Exploring an antibody interface with UPF0434 protein G3I18_36475

An arginine on a strand of UPF0434 protein G3I18_36475 meets both chains of an antibody Fv, making hydrogen bonds with the heavy chain and a salt bridge with the light. Every structure and change in binding described here is a prediction, with no measurement behind it.

The target: MKPDDPLLRILACPLDKGPLRLLAADDGEGEALYNPRLRRRYPVVDGIPQLLPSSGEQVPEEEHERLLARAAEAPGTAP

The starting Fv: VH: QVQLVQSGAEVKKPGASVKVSCKASGYTFTNFEIHWVRQAPGQGLEWMGYIDPKRGTINYNEKFKGKATMTSDTSASTAYMELSSLRSDDTAVYYCARYDKKHSGLTYWGQGTTVTVSS VL: DIVMTQSPSTLSASVGDRVTITCKASQSVNLMLAWYQQKPGKAPKLLISDAIILQSGVPSRFSGSGSGTEFTLTISSLQPDDFATYFCQQMFRTPYTFGQGTKLEIK

Structure prediction before any mutation:
Amino acid sequence: MKPDDPLLRILACPLDKGPLRLLAADDGEGEALYNPRLRRRYPVVDGIPQLLPSSGEQVPEEEHERLLARAAEAPGTAP
Amino acid sequence: QVQLVQSGAEVKKPGASVKVSCKASGYTFTNFEIHWVRQAPGQGLEWMGYIDPKRGTINYNEKFKGKATMTSDTSASTAYMELSSLRSDDTAVYYCARYDKKHSGLTYWGQGTTVTVSS
Amino acid sequence: DIVMTQSPSTLSASVGDRVTITCKASQSVNLMLAWYQQKPGKAPKLLISDAIILQSGVPSRFSGSGSGTEFTLTISSLQPDDFATYFCQQMFRTPYTFGQGTKLEIK
């Protein structure tokens, strides 16, 4: 998935309906979409976001800042 | 079938120590945190802390620092909690439970270990 | 520490009743709230995670709602098996505190 992919503007977290941030694959972690409000990540498998509530995983508090620093800015919040 | 089987009931005198075991089966032990929860007689649930067997990290509820020591043995798929300098108000049922990141909750629980501290 | 306060402490109800149990947090926990059922002499059982997600094998008469600081567990038509103690737990920030519990008794 590319950082400027138009899908990022319409994709929402299945739990809070808020915007998601793209995480590139890194250090044995696959590509994902991140909800920084709930600290929850959803895998992107072969370019396809896995956005069922059950597909997400909770991110520990100590990992949040690392992931936030790597995350692309959430798209589609400005006109 | 995920199972957590805890060691049997213990009766201790004040000042003694006790070590409760929690043997896991039916999953890859290192992939999940083990949390410890206590319940005093007739009381509610109290979160004590967790151990992450993969990272070796431990997070204690500050209330139990110095009282509880959490460890794990990955080769035996077993988590341990040791309680030191036991007092009568340490009398409780102690549960281990597996944390599930997908559910943000404690999905599987041990049967509990009753620790009774009396003189 | 985030204080979780449940109400009521005890609830008497009859089979077939609709019951609601409330859990309030001293600060926002977003959606990171779990509900457990505990029967005497047994370990707690997870019913609902993330405020609203029903766990596998839990009857559909159980539901959760809320966000932020106020959450509810609802049982739409009470069955004999539902008489138990119910706990909420916040999973937002350590220590992951429980509410004090709500005992649901037969009337």
């Amino acid at each position: 998935m590319k950082p400027d992919d138009p899908l990022l503007r319409i994709l929402a977290c299945p739990l809070d309906k808020g915007p998601l941030r793209l995480l590139a694959a890194d250090d044995g972690e696959g590509e994902a979409l991140y909800n920084p409000r709930l600290r929850r990540r959803y895998p992107v498998v072969d370019g396809i976001p896995q956005l069922l509530p059950s597909s997400g995983e909770q991110v520990p508090e100590e990992e949040h800042e690392r992931l936030l620093a790597r995350a692309a800015e959430a798209p589609g919040t400005a006109p | 079938q995920v199972q957590l089987v805890q060691s049997g009931a213990e009766v201790k005198k004040p000042g003694a120590s006790v070590k409760v075991s929690c043997k896991a089966s039916g999953y890859t032990f290192t992939n999940f945190e083990i949390h410890w929860v206590r319940q005093a007689p007739g009381q509610g649930l109290e979160w004590m802390g967790y151990i992450d067997p993969k990272r070796g990290t431990i997070n204690y509820n500050e209330k139990f620092k110095g009282k509880a020591t959490m460890t794990s043995d990955t080769s035996a798929s077993t988590a341990y909690m040791e309680l030191s300098s036991l007092r009568s108000d340490d009398t409780a049922v102690y549960y281990c439970a597996r944390y599930d990141k997908k559910h943000s909750g404690l999905t599987y629980w041990g049967q509990g270990t009753t620790v009774t501290v009396s003189s | 520490d985030i204080v979780m306060t449940q109400s009521p402490s005890t609830l008497s109800a009859s089979v077939g009743d609709r019951v609601t149990i409330t859990c309030k947090a001293s600060q926002s926990v977003n959606l990171m709230l779990a509900w457990y059922q505990q029967k005497p002499g047994k370990a707690p059982k997870l019913l609902i995670s993330d405020a609203i997600i029903l766990q596998s094998g839990v009857p559909s008469r159980f539901s959760g709602s809320g966000s932020g600081t106020e959450f509810t567990l609802t049982i739409s038509s009470l069955q004999p098996d539902d008489f138990a103690t119910y706990f909420c737990q916040q999973m937002f920030r350590t220590p992951y505190t429980f509410g004090q519990g709500t005992k649901l008794e037969i009337k």

Antibody residues carry H: or L: for heavy or light chain and are numbered sequentially along each; target residues have no prefix. The arginine is Arg40. Nearby, the heavy chain meets Glu57 and Gln58, while the light chain covers Leu15 and Leu38. Each design is made from the template, the best sequence so far, and compared with it.

What happens when H:K101L puts a leucine in CDR-H3? The modelled interaction gets weaker. H:Lys101 lies against Glu57 and shares a backbone hydrogen bond with Gln58. The variant has no reliable pose, but a hydrophobic side chain probably suits the acidic neighbour less well.

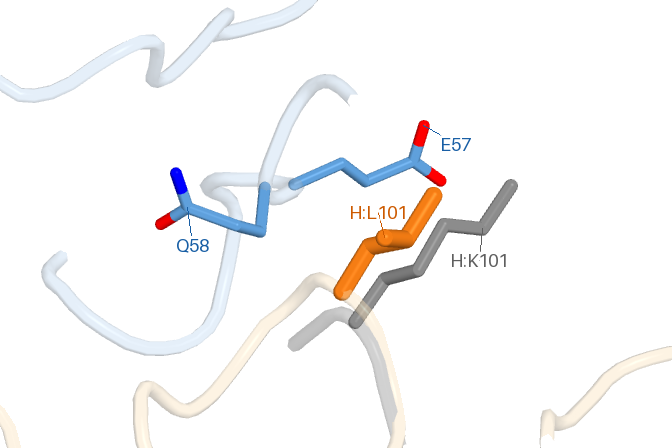
H:K101L beside Glu57 and Gln58, with the old side chain gray, the new one orange and target residues blue. These views use one predicted model apiece and draw its polar contacts as dashes; the description keeps to bonds found in a majority of the models.

Can the next lysine become glutamine, as in H:K102Q? This weakens the modelled interaction. H:Lys102 bonds to Arg40 through its backbone, which glutamine could also do. The new contacts are uncertain, though the lost positive charge may matter.

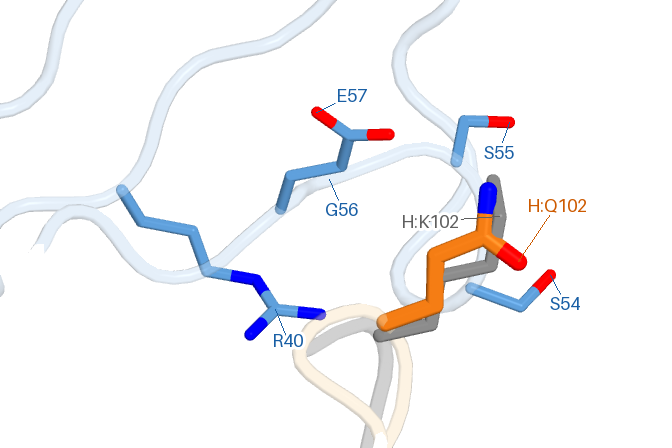
H:K102Q with Arg40 and the stretch from Ser54 to Glu57.

How does a larger hydrophobic residue fare in CDR-L1, with L:L31F? Predicted binding falls. L:Leu31 nestles against Leu15, Asp16 and Leu38. A rigid ring may fit this patch less easily, although its placement is unclear.

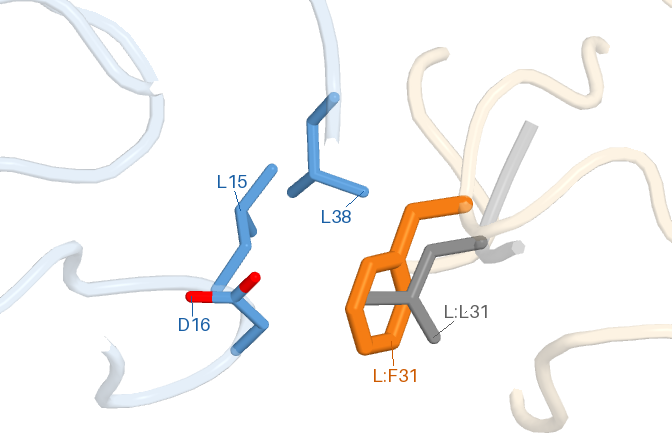
L:L31F beside Leu15, Asp16 and Leu38.

What about reversing a charge with H:K102E? The modelled interaction is weaker, and whether the backbone bond to Arg40 survives is unknown. Both glutamine and glutamate fall short of lysine, suggesting a preference for positive charge near Glu57.

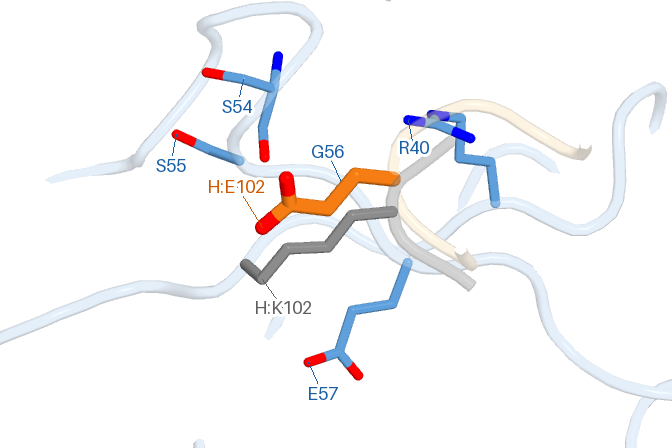
H:K102E with Arg40 and Ser54 through Glu57.

Does CDR-H2 accept an aspartate through H:Y50D? The substitution weakens the modelled interaction. H:Tyr50 only grazes Glu62. Aspartate cannot be placed with confidence, but it removes a ring and could bring two negative charges together.

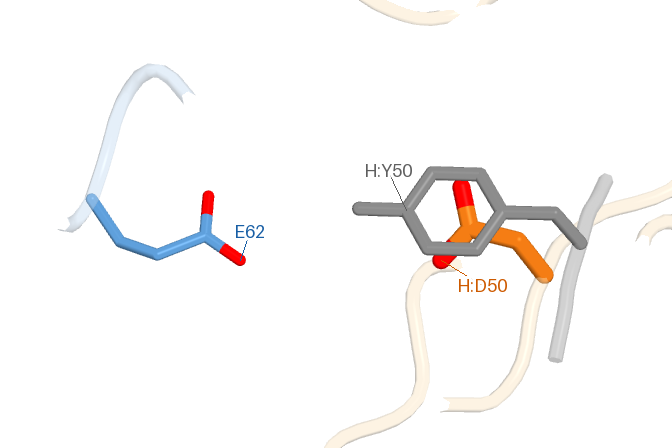
H:Y50D near Glu62.

What if H:K101G removes a side chain entirely? Predicted binding weakens, with no dependable structure to inspect. Glycine could keep the backbone bond to Gln58, but has nothing to lay against Glu57. Like leucine, it also gives up the positive charge, a plausible common cause.

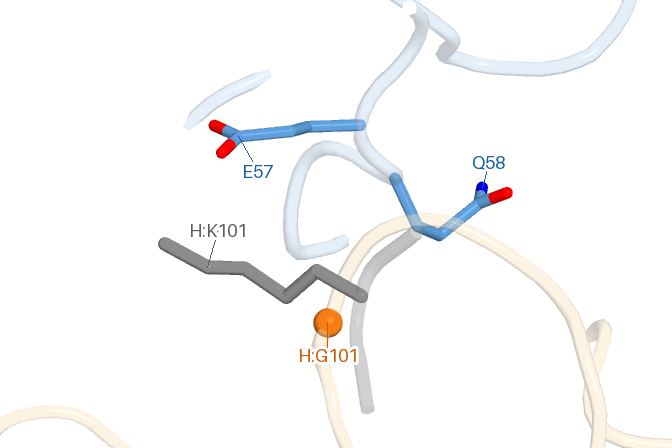
H:K101G laid onto the template's pose, with Glu57 and Gln58.

How does shortening a CDR-H2 arginine with H:R55S turn out? The modelled interaction gets weaker. H:Arg55 merely brushes Pro60, and serine's position is uncertain, so these contacts do not explain the loss.

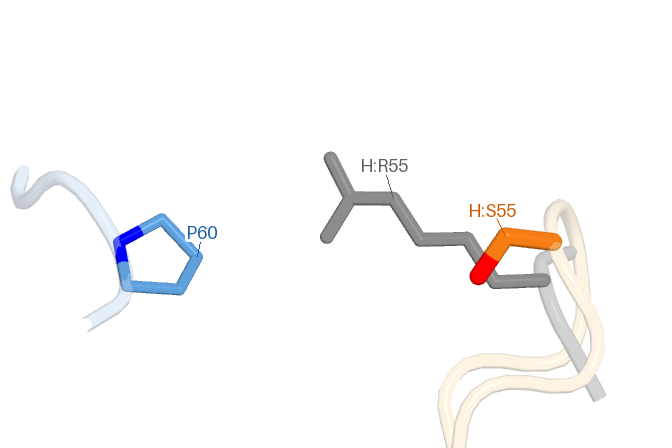
H:R55S near Pro60.

Is there room for methionine in CDR-H3, with H:S104M? The result is a weaker modelled interaction. H:Ser104 hydrogen-bonds to both Arg40 and Gln58. The new arrangement is unresolved, but a longer side chain with no hydroxyl probably disrupts that link.

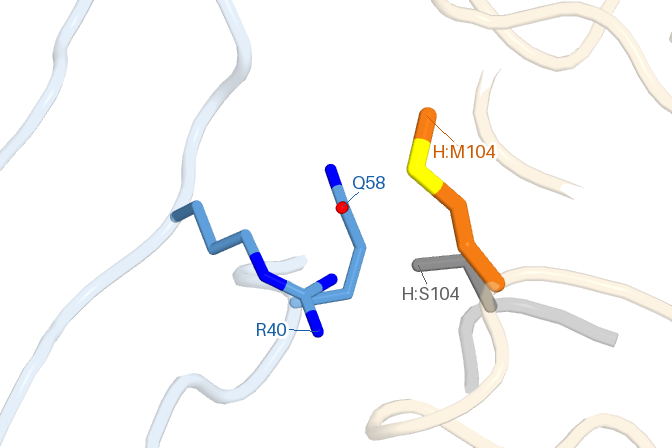
H:S104M with Arg40 and Gln58.

What does trading a CDR-L3 ring for serine, L:F92S, do? The modelled interaction gets stronger, and this design becomes the template. Both residues bond to Arg39 through their backbone, so the contacts leave the gain unexplained. A small polar side chain may simply suit the loop better.

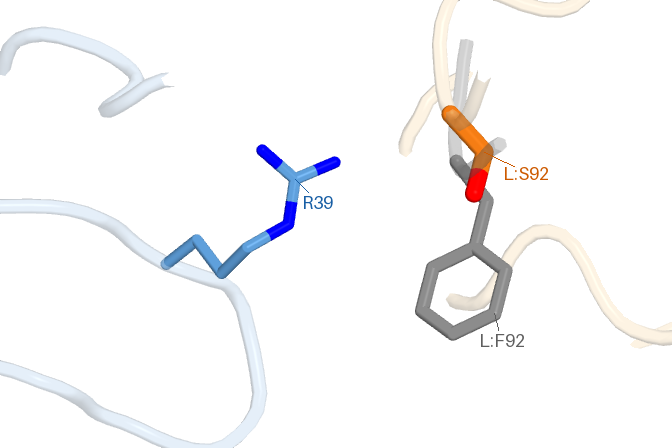
L:F92S beside Arg39.

Does removing a hydroxyl with H:Y99F matter? The modelled interaction becomes much stronger, and the substitution joins L:F92S in the template. H:Tyr99, in CDR-H3, scarcely reaches Gln58, whereas phenylalanine packs against it. Without a polar tip needing a hydrogen-bond partner, the ring may settle more closely.

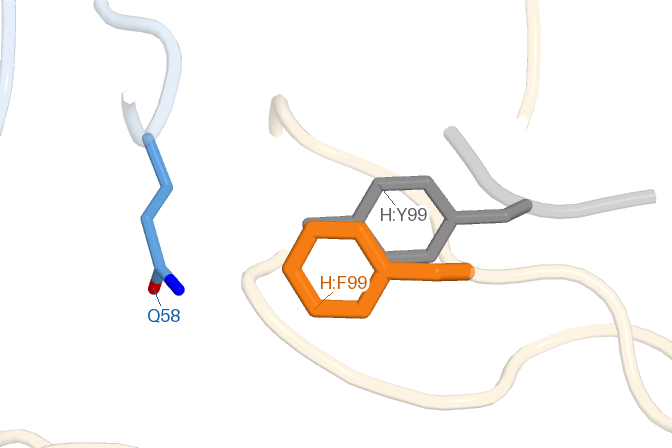
H:Y99F beside Gln58.

What comes of placing an acid near Arg40 with H:S104D? Predicted binding weakens. Aspartate rests against Gln58 but forms no salt bridge, and serine's hydrogen bonds to Arg40 and Gln58 disappear. L:Met32 also loses contact with Gln58. Together with the methionine result, this points to a need for a small hydroxyl-bearing side chain.

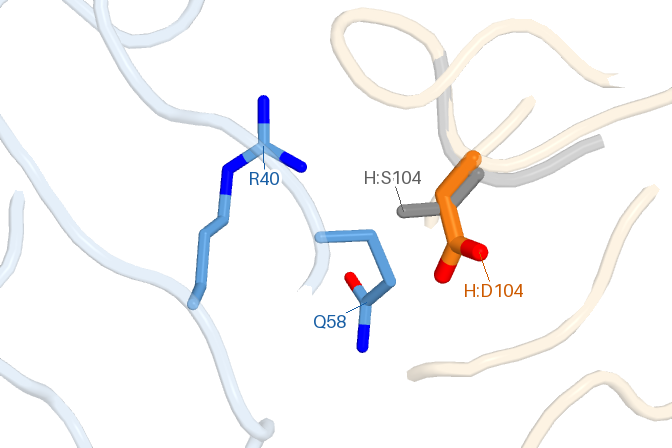
H:S104D with Arg40 and Gln58.

And taking an acid out of CDR-L2, with L:D50S? The modelled interaction is about the same, so the template keeps aspartate. L:Asp50 packs against Leu15 and forms the salt bridge with Arg40, while serine only skims both. Perhaps the bridge earns little more than it costs to pull its charges away from water.

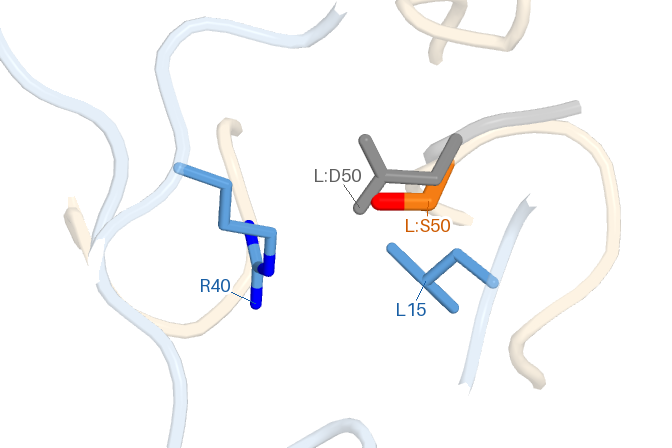
L:D50S with Leu15 and Arg40.

How does CDR-L3 respond to the bigger ring of L:Y96W? The modelled interaction weakens. Tyrosine's hydrogen bond to Glu61 gives way to a glancing contact with Gln58, and H:Ser104 loses its own bond to Gln58. New packing between L:Asn30 and Leu38 apparently fails to compensate.

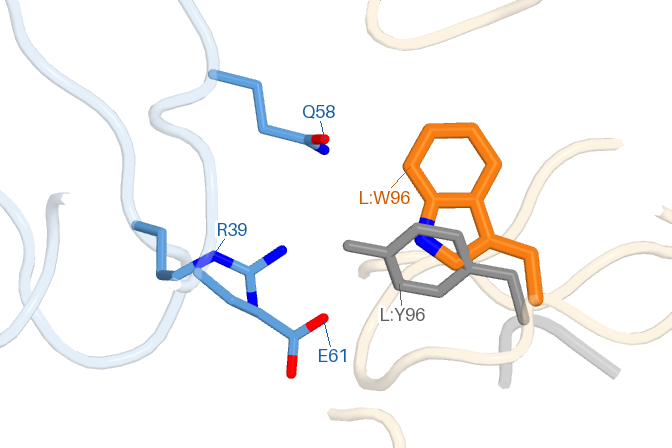
L:Y96W with Arg39, Gln58 and Glu61.

Can leucine stand in for phenylalanine in H:F99L? The modelled interaction is far weaker. The packing on Gln58 goes, and leucine finds no lasting target contact. H:Ser104 loses its bonds to Arg40 and Gln58, and H:Lys102 leaves Glu57. H:Tyr50 gains packing on Glu62, but like charges approach: H:Glu33 near Glu62, and H:Arg55 near Arg66. The ring seems to hold the surrounding interface in register.

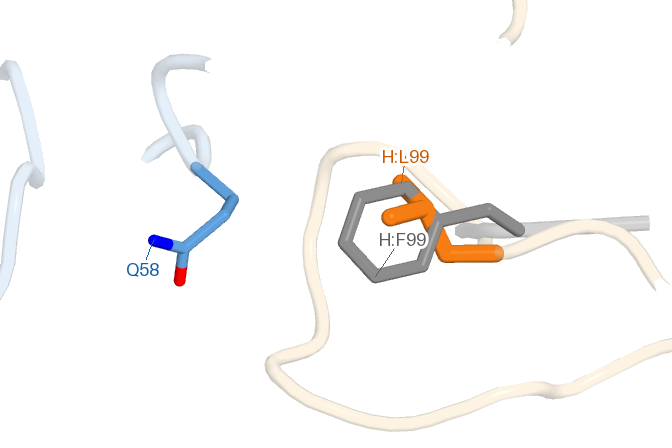
H:F99L near Gln58.

What does a charge do at that position, with H:F99D? Predicted binding drops sharply, and no trustworthy pose emerges. Aspartate lacks the flat face that meets Gln58 and is probably costly to bury. Of the residues tried here, only phenylalanine is both aromatic and wholly nonpolar.

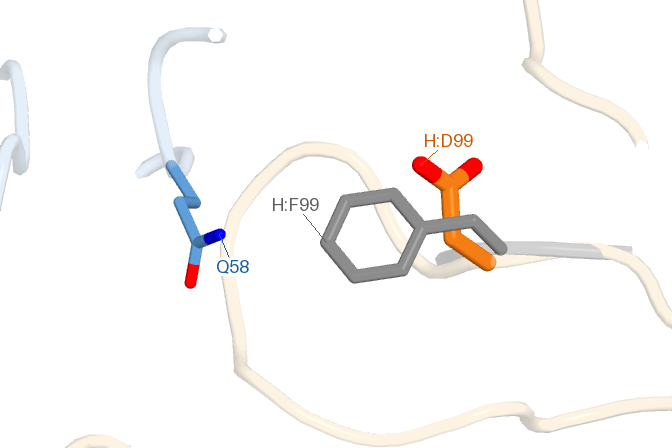
H:F99D laid onto the template's pose, with Gln58.

Does exchanging one positive residue for another, H:K101R, make a difference? The modelled interaction holds roughly steady, and lysine stays. In the current template it forms a salt bridge with Glu57. Arginine lacks that bridge, but keeps the Glu57 packing and Gln58 backbone bond and adds contact with Pro60, apparently an even trade.

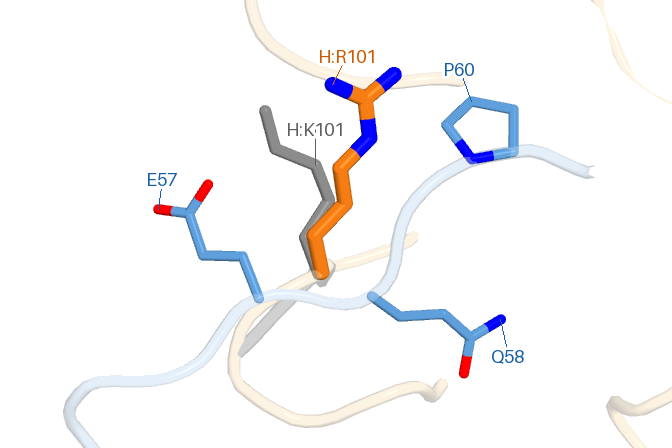
H:K101R with Glu57, Gln58 and Pro60.

What follows when L:T94S trims a methyl group from CDR-L3? The modelled interaction strengthens, and the substitution is carried forward. Serine keeps the backbone bond to Glu61 but loses threonine's side-chain bond, while L:Tyr96 gains packing against Glu61. The smaller residue may let the glutamate settle against that ring.

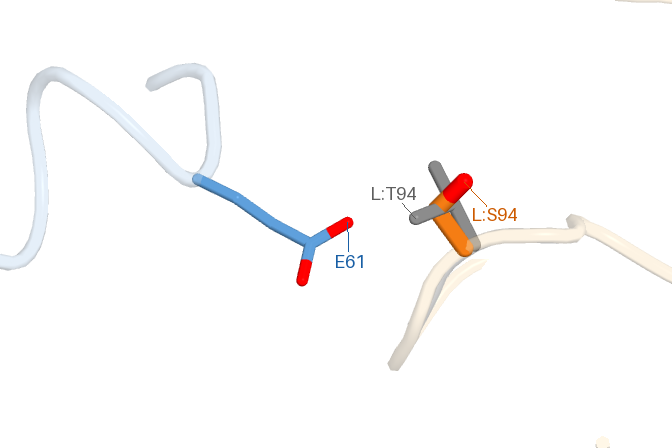
L:T94S beside Glu61.

The best design overall combines H:Y99F, L:F92S and L:T94S. Its modelled interaction is much stronger than the starting Fv's, and its interface is predicted with moderate confidence.

Its sequence: VH: QVQLVQSGAEVKKPGASVKVSCKASGYTFTNFEIHWVRQAPGQGLEWMGYIDPKRGTINYNEKFKGKATMTSDTSASTAYMELSSLRSDDTAVYYCARFDKKHSGLTYWGQGTTVTVSS VL: DIVMTQSPSTLSASVGDRVTITCKASQSVNLMLAWYQQKPGKAPKLLISDAIILQSGVPSRFSGSGSGTEFTLTISSLQPDDFATYFCQQMSRSPYTFGQGTKLEIK

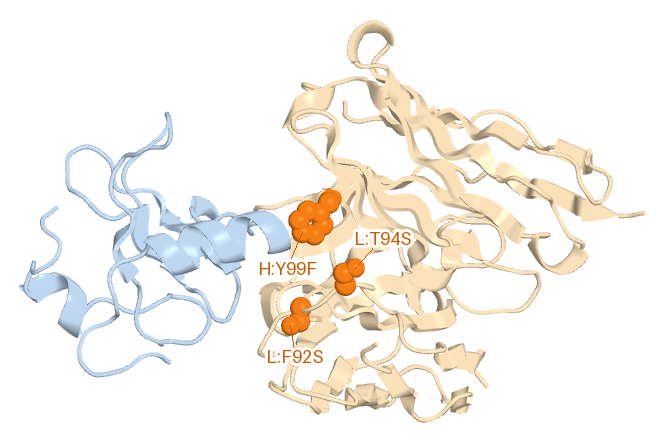
The final complex, with the target pale blue, the binder pale orange and the side chains changed by H:Y99F, L:F92S and L:T94S as orange spheres.

The predictions favor a binder built around Arg40, Glu57 and Gln58. That means a nonpolar aromatic ring at H:99 against Gln58, a serine at H:104 linking Arg40 and Gln58, and long positive side chains near Glu57: lysine or arginine at H:101, and lysine at H:102. They also favor keeping H:Tyr50 and H:Arg55, which in the final model hydrogen-bond to Glu62 and form a salt bridge with Glu63, respectively.

On the light chain, the predictions favor leucine at L:31 against Leu15 and Leu38, tyrosine at L:96 for Glu61, and small serines at L:92 and L:94, where the backbone bonds to Arg39 and Glu61. The salt bridge from L:50 appears optional. The changes to avoid are extra bulk at L:31, L:96 or H:104, an acid at H:50, H:99, H:102 or H:104, loss of the positive charges near Glu57 and, above all, loss of the ring at H:99.